Designing a minibinder against a PKD domain-containing protein

We start with a helical minibinder of 89 residues. Its third helix lies across strands and loops of the target, a PKD domain-containing protein from Bacteria division WOR-3, while its first two helices reach a helical stretch near the target's N-terminus.

Target sequence: MSIRRAWRAGVLVLLGACEMAGPLGGENHRPWSPAVSGPSAALVGERLEFSVVVFDPDGDRVRVFVAWGDGDTSDYGEFVFSGAEVIFEHSYREPGTFSISARCHDLEPKFSDWSRPRAVSVTRP

Starting design: MSYKELSEEELEKLLKELEEEIKAFLKKMIEERDYESDAVFELLGEYFQKKLESYDDEVQIAIMKKYAKVLQKFWEERKKKKKEEEEEQ

Computed backbone of the complex, before any changes:
């Protein structure tokens, strides 16, 4: 299914859905799940960089938190505006396949859902 | 499970079409239906995130950045309109 077709049909469907069950003011205005990009393969001990882009539908600032899948997590980043690209660095100490996810939250706080898991395959050099 | 990749030309075309669709949607929902902007953005966000799940990470990043630019302009225009309405009262 192409995003183009679903998007155009979604505009008409969203208008109908809003009339039937649209959210009201004072509701949870959560940031969107972040988008995460970076390497899919690495060596043990290699310093990796991951890019995380955030979006808050209200235009609020948010900050990012990353779960590396190896039991470690990032510190929170600084609060940034939507569209900002935040760089996180990490190294894996053991070989394996790790699942990376990120989330963000605004100042209230309201939390995004976790990003889709991103697999990183780590091998010994 | 592989995610959909796009060539540079396909991505640029998608981003242009997406920008036009987002602008039209926001205008229609806010200007014609008088819905609260938060509710409209939540519905748009849920629809958008579901559609993005099939694309690779690079495409998702590009789309998110485009949304942020369109949203920023929309918020600026909405602030201006709200200020004008308050001055008329």
């Amino acid at each position: 299914m192409s995003i183009r077709r679903a998007w155009r049909a979604g505009v008409l469907v969203l208008l109908g859905a809003c009339e039937m069950a649209g959210p009201l003011g004072g509701e949870n205005h959560r940031p969107w799940s972040p988008a995460v990009s970076g390497p899919s393969a690495a060596l043990v001990g290699e310093r990796l960089e991951f890019s995380v882009v955030v979006f808050d539908p209200d235009g609020d600032r948010v900050r990012v938190f990353v779960a590396w899948g190896d039991g470690d997590t990032s510190d929170y980043g600084e609060f940034v505006f939507s569209g900002a690209e935040v760089i996180f660095e990490h190294s894996y100490r053991e070989p394996g396949t790790f699942s990376i996810s990120a989330r963000c939250h605004d100042l209230e706080p309201k939390f995004s859902d976790w990003s889709r898991p991103r697999a990183v395959s780590v091998t010994r050099p | 499970m592989s995610y959909k990749e796009l060539s540079e030309e396909e991505l640029e075309k998608l981003l242009k079409e997406l920008e036009e669709e987002i602008k039209a949607f926001l205008k229609k929902m806010i200007e014609e239906r008088d819905y609260e902007s938060d509710a409209v953005f939540e519905l748009l966000g849920e629809y958008f995130q579901k559609k993005l799940e099939s694309y690779d990470d690079e495409v998702q990043i590009a789309i998110m950045k485009k949304y942020a630019k369109v949203l920023q302009k929309f918020w600026e225009e909405r602030k201006k309109k709200k200020k004008e309405e308050e001055e008329e009262q």

On the binder's third helix, Met64, Tyr67, Ala68 and Leu71 gather around the target's Phe55. Nearby, binder Asp57 forms salt bridges with target Arg116 and Arg118, and binder Lys65 forms one with target Glu85. The second helix meets the target's Trp7, His29 and Trp32.

Every structure and verdict here comes from computation, with no affinity measured. Each round makes one or more replacements in the binder and compares the result with the best design so far, which we call the reference.

Round 1. We begin with D38E and R78V. Asp38, in the second helix, lies against the target's His29 and hydrogen-bonds to it, while Arg78, in the third, has no lasting partner. The pair is superior by the score and becomes the reference. Glu38 keeps both interactions, and Val78 stays clear of the target. The binder shifts, and its Met64 leaves target Trp32. The longer acid may permit a better seating, but we cannot separate the two replacements.

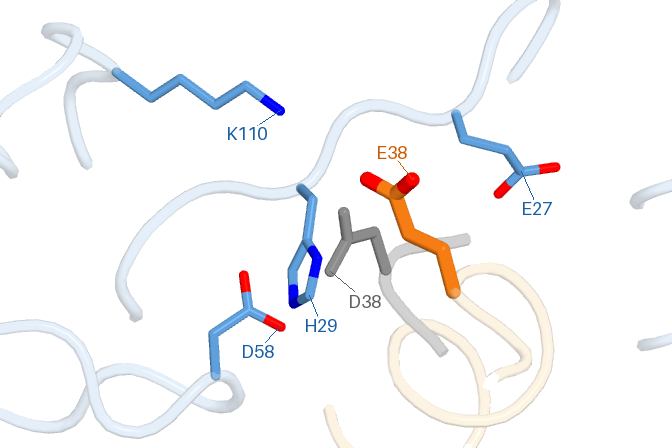
D38E beside target Glu27, His29 and Asp58, with the old side chain gray, the new one orange and the target's residues blue. Here and below, any dashes link polar atoms that lie close in one sampled model; the text follows the consensus of the predictions, so the two can differ.

Round 2. Next come E32A and K65H. Glu32, in the first helix, leans on target Trp7, and Lys65 lies against target Val53 and Glu85, pairing with the latter's charge. This variant is far inferior by the score, and the model cannot place it reliably. Alanine has little reach, and histidine is shorter than lysine and mostly uncharged, so either contact could have suffered.

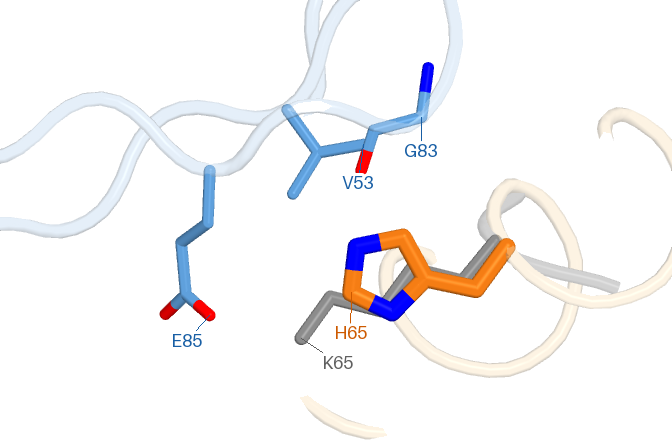
K65H laid onto the reference's pose, near target Val53, Gly83 and Glu85.

Round 3. K65R changes only the lysine that meets target Val53 and Glu85. It is computed to be unfavorable, with no dependable placement. Arginine keeps the positive charge, so charge alone seems insufficient. Its broad, flat tip may fit less well here than lysine's slender chain.

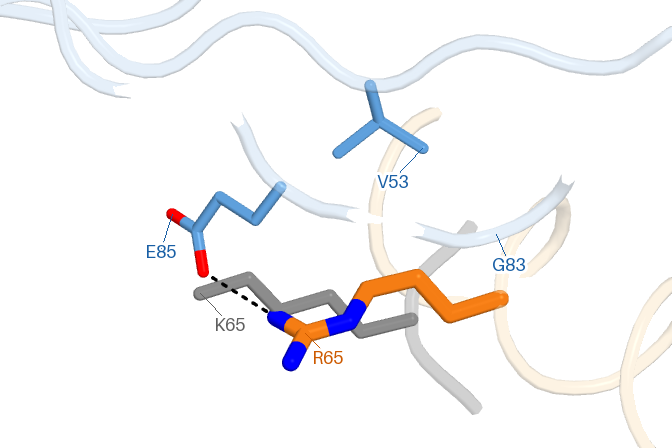
K65R with target Val53, Gly83 and Glu85.

Round 4. With D57W we move to the start of the third helix, where Asp57 touches target Val36 and Ser37 and pairs with Arg116 and Arg118. The score rates the replacement inferior, and the binder's position becomes uncertain. Tryptophan can stack against arginine, but that probably cannot repay the loss of two salt bridges.

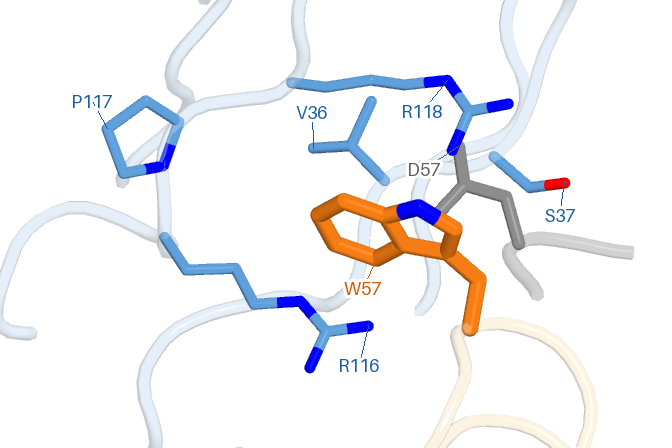
D57W among target Val36, Ser37, Arg116 and Arg118.

Round 5. M64V concerns the middle of that helix, where Met64 now spreads over target Ala35, Val53, Val54 and Phe55. The change is computed to be unfavorable. Val64 reaches only Val53, the binder shifts, and its Gln49 loses target Trp32. A short, branched side chain apparently leaves this hydrophobic patch underfilled.

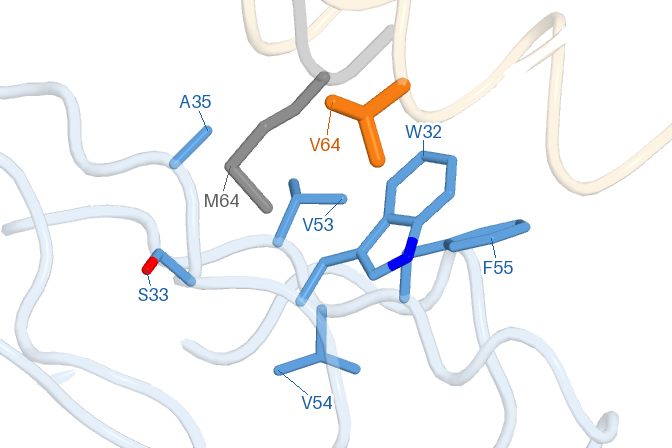
M64V with target Trp32, Ala35, Val53, Val54 and Phe55.

Round 6. Here we combine Y3R, E21S and V40A. Tyr3, in the opening loop, rests on target Arg116. Glu21, in the first helix, meets target Ile3, and Val40, in the second, grazes target Leu15. By the score the combination is far inferior, and no trustworthy pose emerges. Arg3 could repel the target's arginine, and the other two replacements remove side-chain surface, but their shares are unknown.

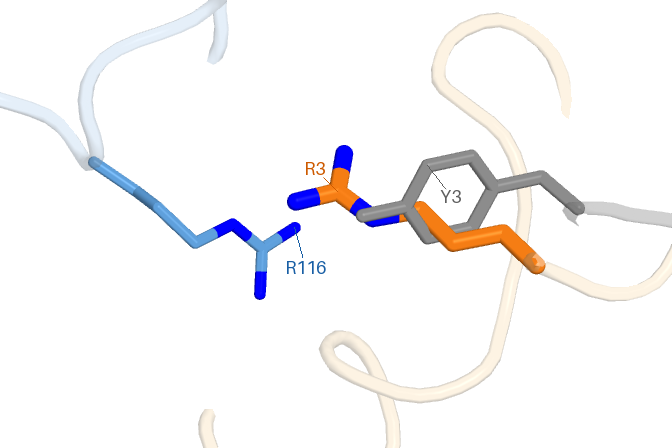
Y3R beside target Arg116.

Round 7. Now consider E42K and Y55R. Glu42, in the second helix, brushes target Glu27 and Asn28. Tyr55, in the loop that follows, hydrogen-bonds through its backbone to target Arg116. Together they are computed to be strongly unfavorable, leaving the arrangement unresolved. Both add positive charge, which may be unwelcome near the target's arginine, though this pair cannot tell us which matters.

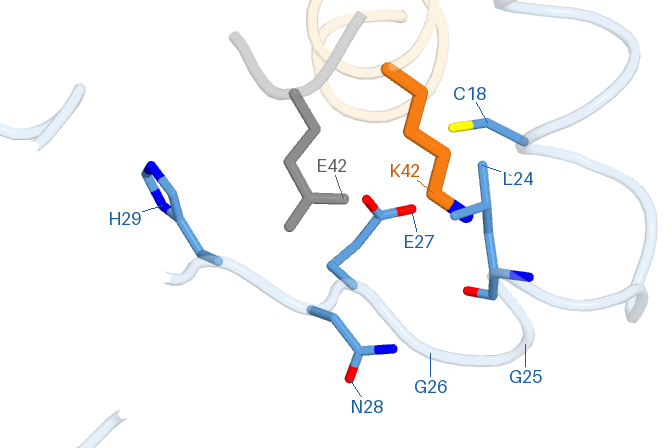
E42K overlaid on the reference's pose, by the target loop holding Glu27, Asn28 and His29.

Round 8. E21W puts a large aromatic ring where Glu21 touches target Ile3. The result is inferior by the score, without a credible docked position. A hydrophobic neighbor might seem to invite tryptophan, and the known contacts do not explain the setback.

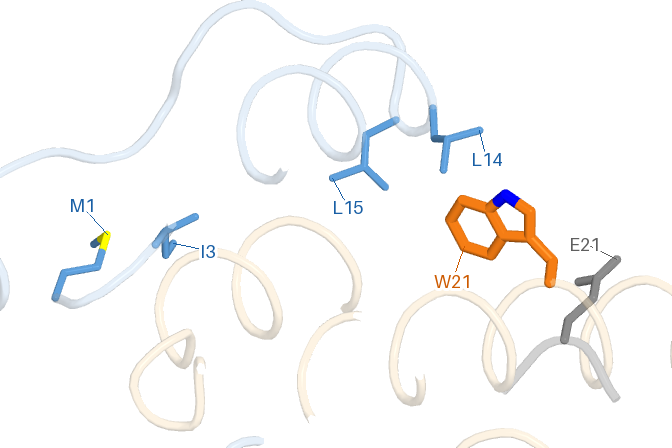
E21W near target Ile3, Leu14 and Leu15.

Round 9. This round brings A39T, D56Y and A68I. Ala39, in the second helix, has no regular contact, and loop residue Asp56 just reaches target Arg116. Ala68 sits against target Phe55 and Ser82. The trio is computed to be highly unfavorable, and the model finds no convincing fit. Isoleucine may crowd a space suited to alanine, although losing an acid near Arg116 could also contribute.

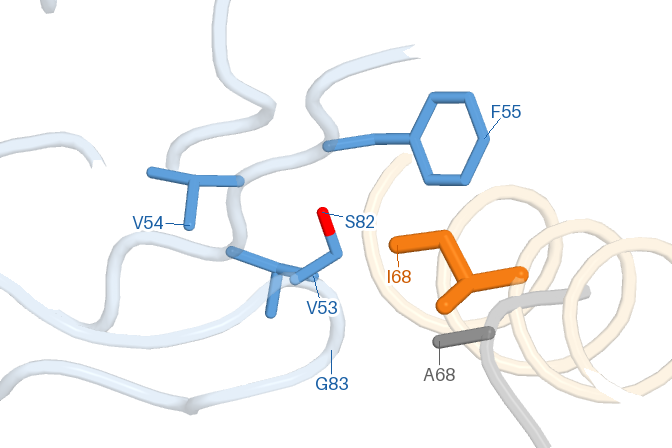
A68I with target Val53, Phe55, Ser82 and Gly83.

Round 10. We take E42D, M64F and L71V together. Glu42 skims target Glu27 and Asn28, Met64 covers the patch from target Ala35 to Phe55, and Leu71 touches target Phe55 and Pro57. The score finds this design inferior. In a shifted pose, Asp42 contacts and hydrogen-bonds to target His29, Phe64 meets target Trp32, Pro34 and Ala35, and Val71 keeps only Phe55. The lost contacts on target Val53 through Pro57 may outweigh the new hydrogen bond.

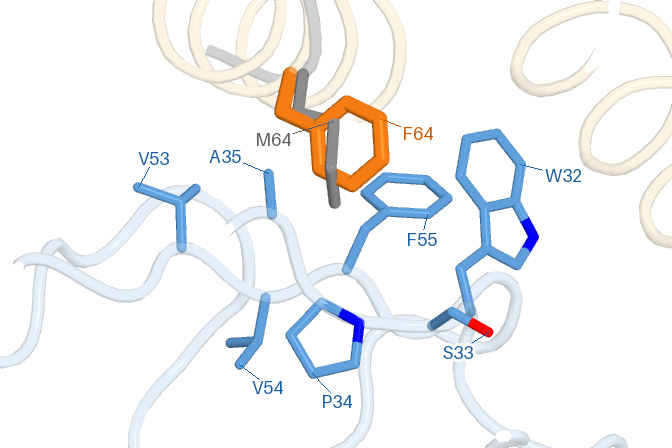
M64F with target Trp32, Pro34, Ala35, Val53 and Phe55.

Round 11. M64W returns to the methionine over target Ala35, Val53, Val54 and Phe55, this time alone. It proves far inferior by the score, and the pose is no longer well defined. Set beside valine, this suggests a limited range of sizes, with tryptophan's double ring too bulky for the space.

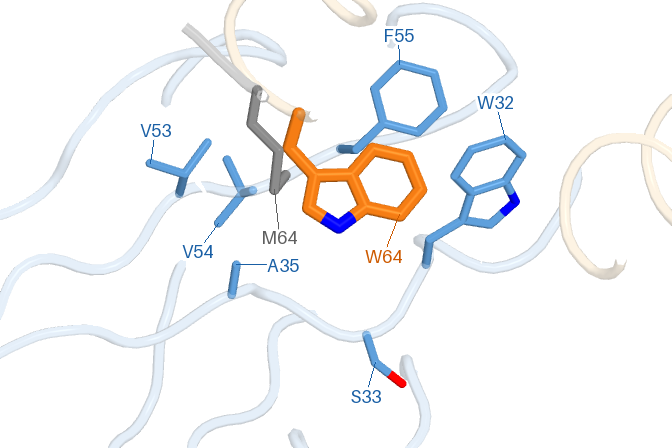
M64W facing target Trp32, Ala35, Val53, Val54 and Phe55.

Round 12. Y55R now appears by itself, at the residue whose backbone bonds to target Arg116. It is computed to be unfavorable and cannot be positioned with confidence. Arginine has the same backbone, so the cause may be charge repulsion or lost support for the binder's loop. The drop is smaller than in round 7, suggesting that E42K added to the cost there.

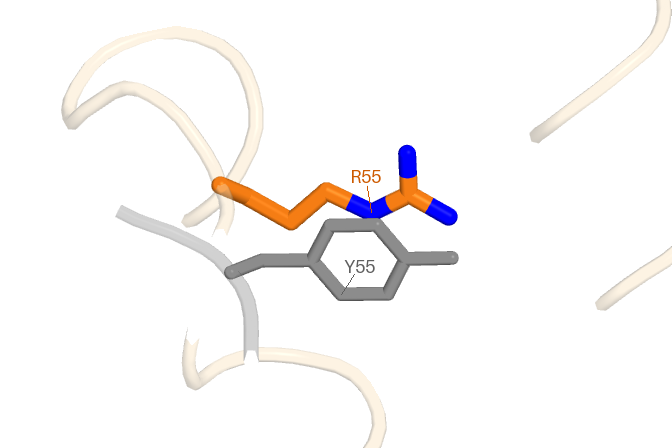
Y55R, with no target residue close enough to be drawn.

Round 13. Three replacements fall on the second helix: E42H, G45Y and Q49F. Glu42 lightly touches target Glu27 and Asn28, Gly45 only grazes target Trp32, and Gln49 lies against that tryptophan. The score is essentially unchanged, so the reference stays. His42 finds no steady partner, while Tyr45, Phe49 and binder Leu44 all meet Trp32, and Phe49 also reaches target Phe55. As the pose moves, however, binder Tyr67 loses Trp32 and binder Leu71 loses target Pro57. Gains and losses appear to cancel.

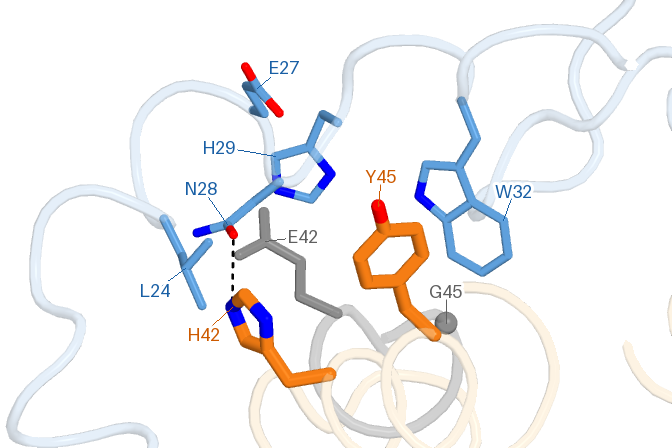
E42H and G45Y near target Glu27, Asn28, His29 and Trp32.

Round 14. We combine E42D, G45M and M64F. Again, Glu42 brushes target Glu27 and Asn28, Gly45 skims target Trp32, and Met64 covers the hydrophobic patch. This set is computed to be favorable, and all three pass into the new reference. Asp42 lightly touches target Gly25, Gly26 and His29, and Met45 spans target Trp32 and Pro57. Phe64 keeps all of methionine's partners and adds target Trp32 and Pro34. With the shift in pose, binder Asp34 hydrogen-bonds to target Trp7, and binder Ser37 and Val40 engage target Arg8, although Lys65 no longer lies snugly against Glu85. Compared with round 10, we have added Met45 and kept Leu71. Either or both may make the difference, plausibly by covering Pro57.

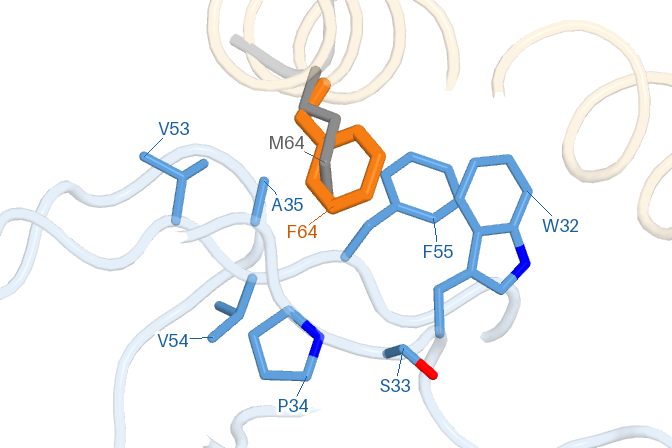
M64F amid target Trp32, Pro34, Ala35, Val53, Val54 and Phe55.

Round 15. W75I lies farther along the third helix, where Trp75 hydrogen-bonds to the backbone of target Pro57 and rests against target Asp58. The replacement is inferior by the score. Ile75 and binder Val78 meet target Leu24 instead, and the shifted binder loses the contacts just gained with target Trp7 and Arg8. Isoleucine has no side-chain hydrogen-bond donor, so tryptophan's ring nitrogen may help hold the whole pose.

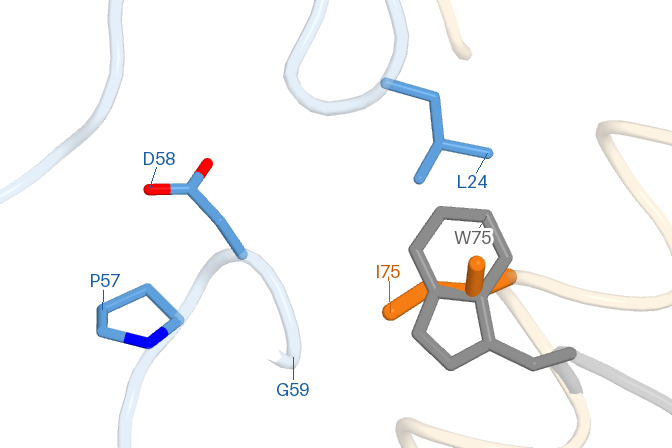
W75I with target Leu24, Pro57, Asp58 and Gly59.

Round 16. K65S and A68L sit a helical turn apart. Lys65 touches target Val53 and pairs with Glu85, and Ala68 nestles against target Phe55 and Ser82. The computed effect is sharply unfavorable, with no reliable pose. Serine cannot make the salt bridge, and leucine may be too large. Both readings fit earlier rounds, though position 68 is never changed alone.

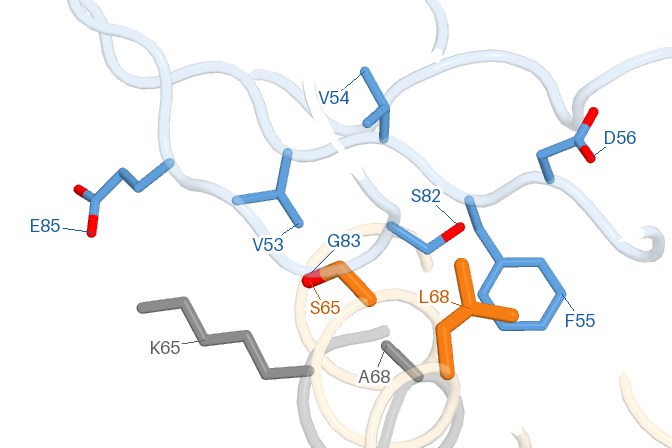
A68L and K65S superimposed on the reference's pose, near target Val53, Phe55, Ser82 and Glu85.

Round 17. R33L alters the loop between the first two helices, where Arg33 makes only glancing contact with target Arg4. By the score it is far inferior, and the model cannot settle the complex. So faint a contact does not explain this. Arginine might instead help shape the binder's own loop.

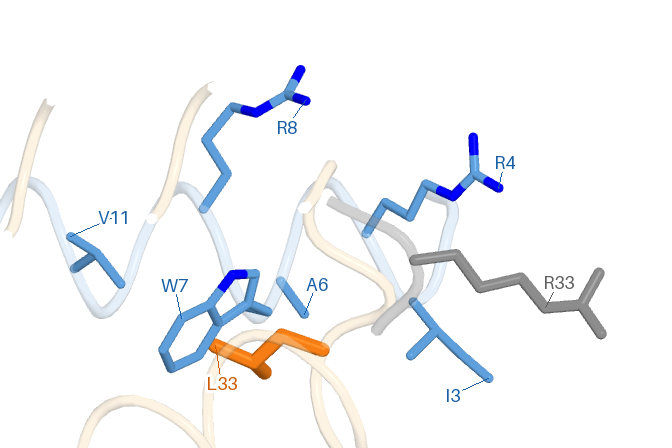
R33L laid onto the reference's pose, near target Arg4, Trp7 and Arg8.

Round 18. I61A shortens a third-helix side chain that touches target Ala35, Ser37 and Val53. This replacement is superior by the score and is carried forward. Ala61 retains only Val53, so the gain comes with fewer contacts at this position. Alanine favors helices, and its small size may let this one settle more comfortably against the target's strands.

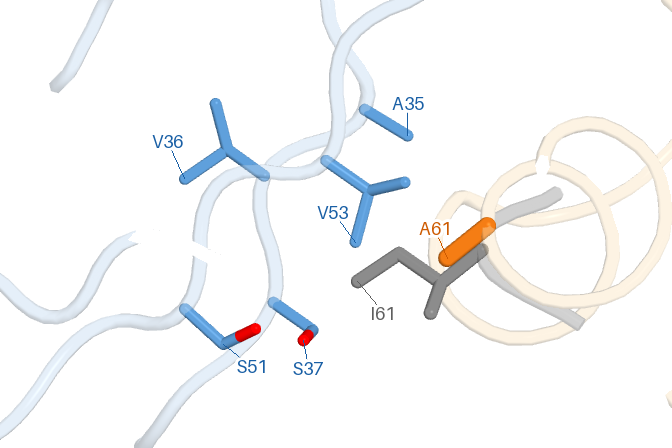
I61A with target Ala35, Ser37 and Val53.

That design is the best of the run, carrying D38E, E42D, G45M, I61A, M64F and R78V. It is far superior to the start by the score, and its interface is predicted with confidence.

Final design: MSYKELSEEELEKLLKELEEEIKAFLKKMIEERDYESEAVFDLLMEYFQKKLESYDDEVQAAIFKKYAKVLQKFWEEVKKKKKEEEEEQ

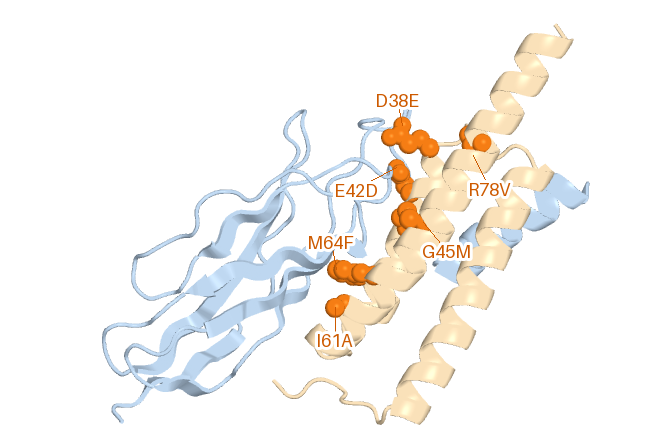
The whole final complex, with the target pale blue, the binder pale orange and the side chains that differ from the start as orange spheres.

So what does this target want? The predictions favor a hydrophobic center over its Trp32, Val53, Phe55 and Pro57, supplied by binder Met45, Phe64, Tyr67 and Leu71. Position 64 seems to need substantial size, with valine too small and tryptophan too large, though phenylalanine's own contribution is never isolated. Beside it, alanine is favored at 61 and, less certainly, at 68.

Around that center, the predictions favor specific polar partners: binder Asp57 for target Arg116 and Arg118, Lys65 for target Glu85, and Trp75 for the backbone of target Pro57. The final model also has binder Glu58 pairing with target Arg118, Asp42 bonding to target His29, and Asp34 engaging target Trp7 and Arg8.

They argue against losing those salt bridges, swapping Lys65 even for arginine, adding positive charge near target Arg116, or placing tryptophan at binder position 21. They also favor keeping the binder's loop residues Arg33 and Tyr55, whose importance their contacts alone would not reveal.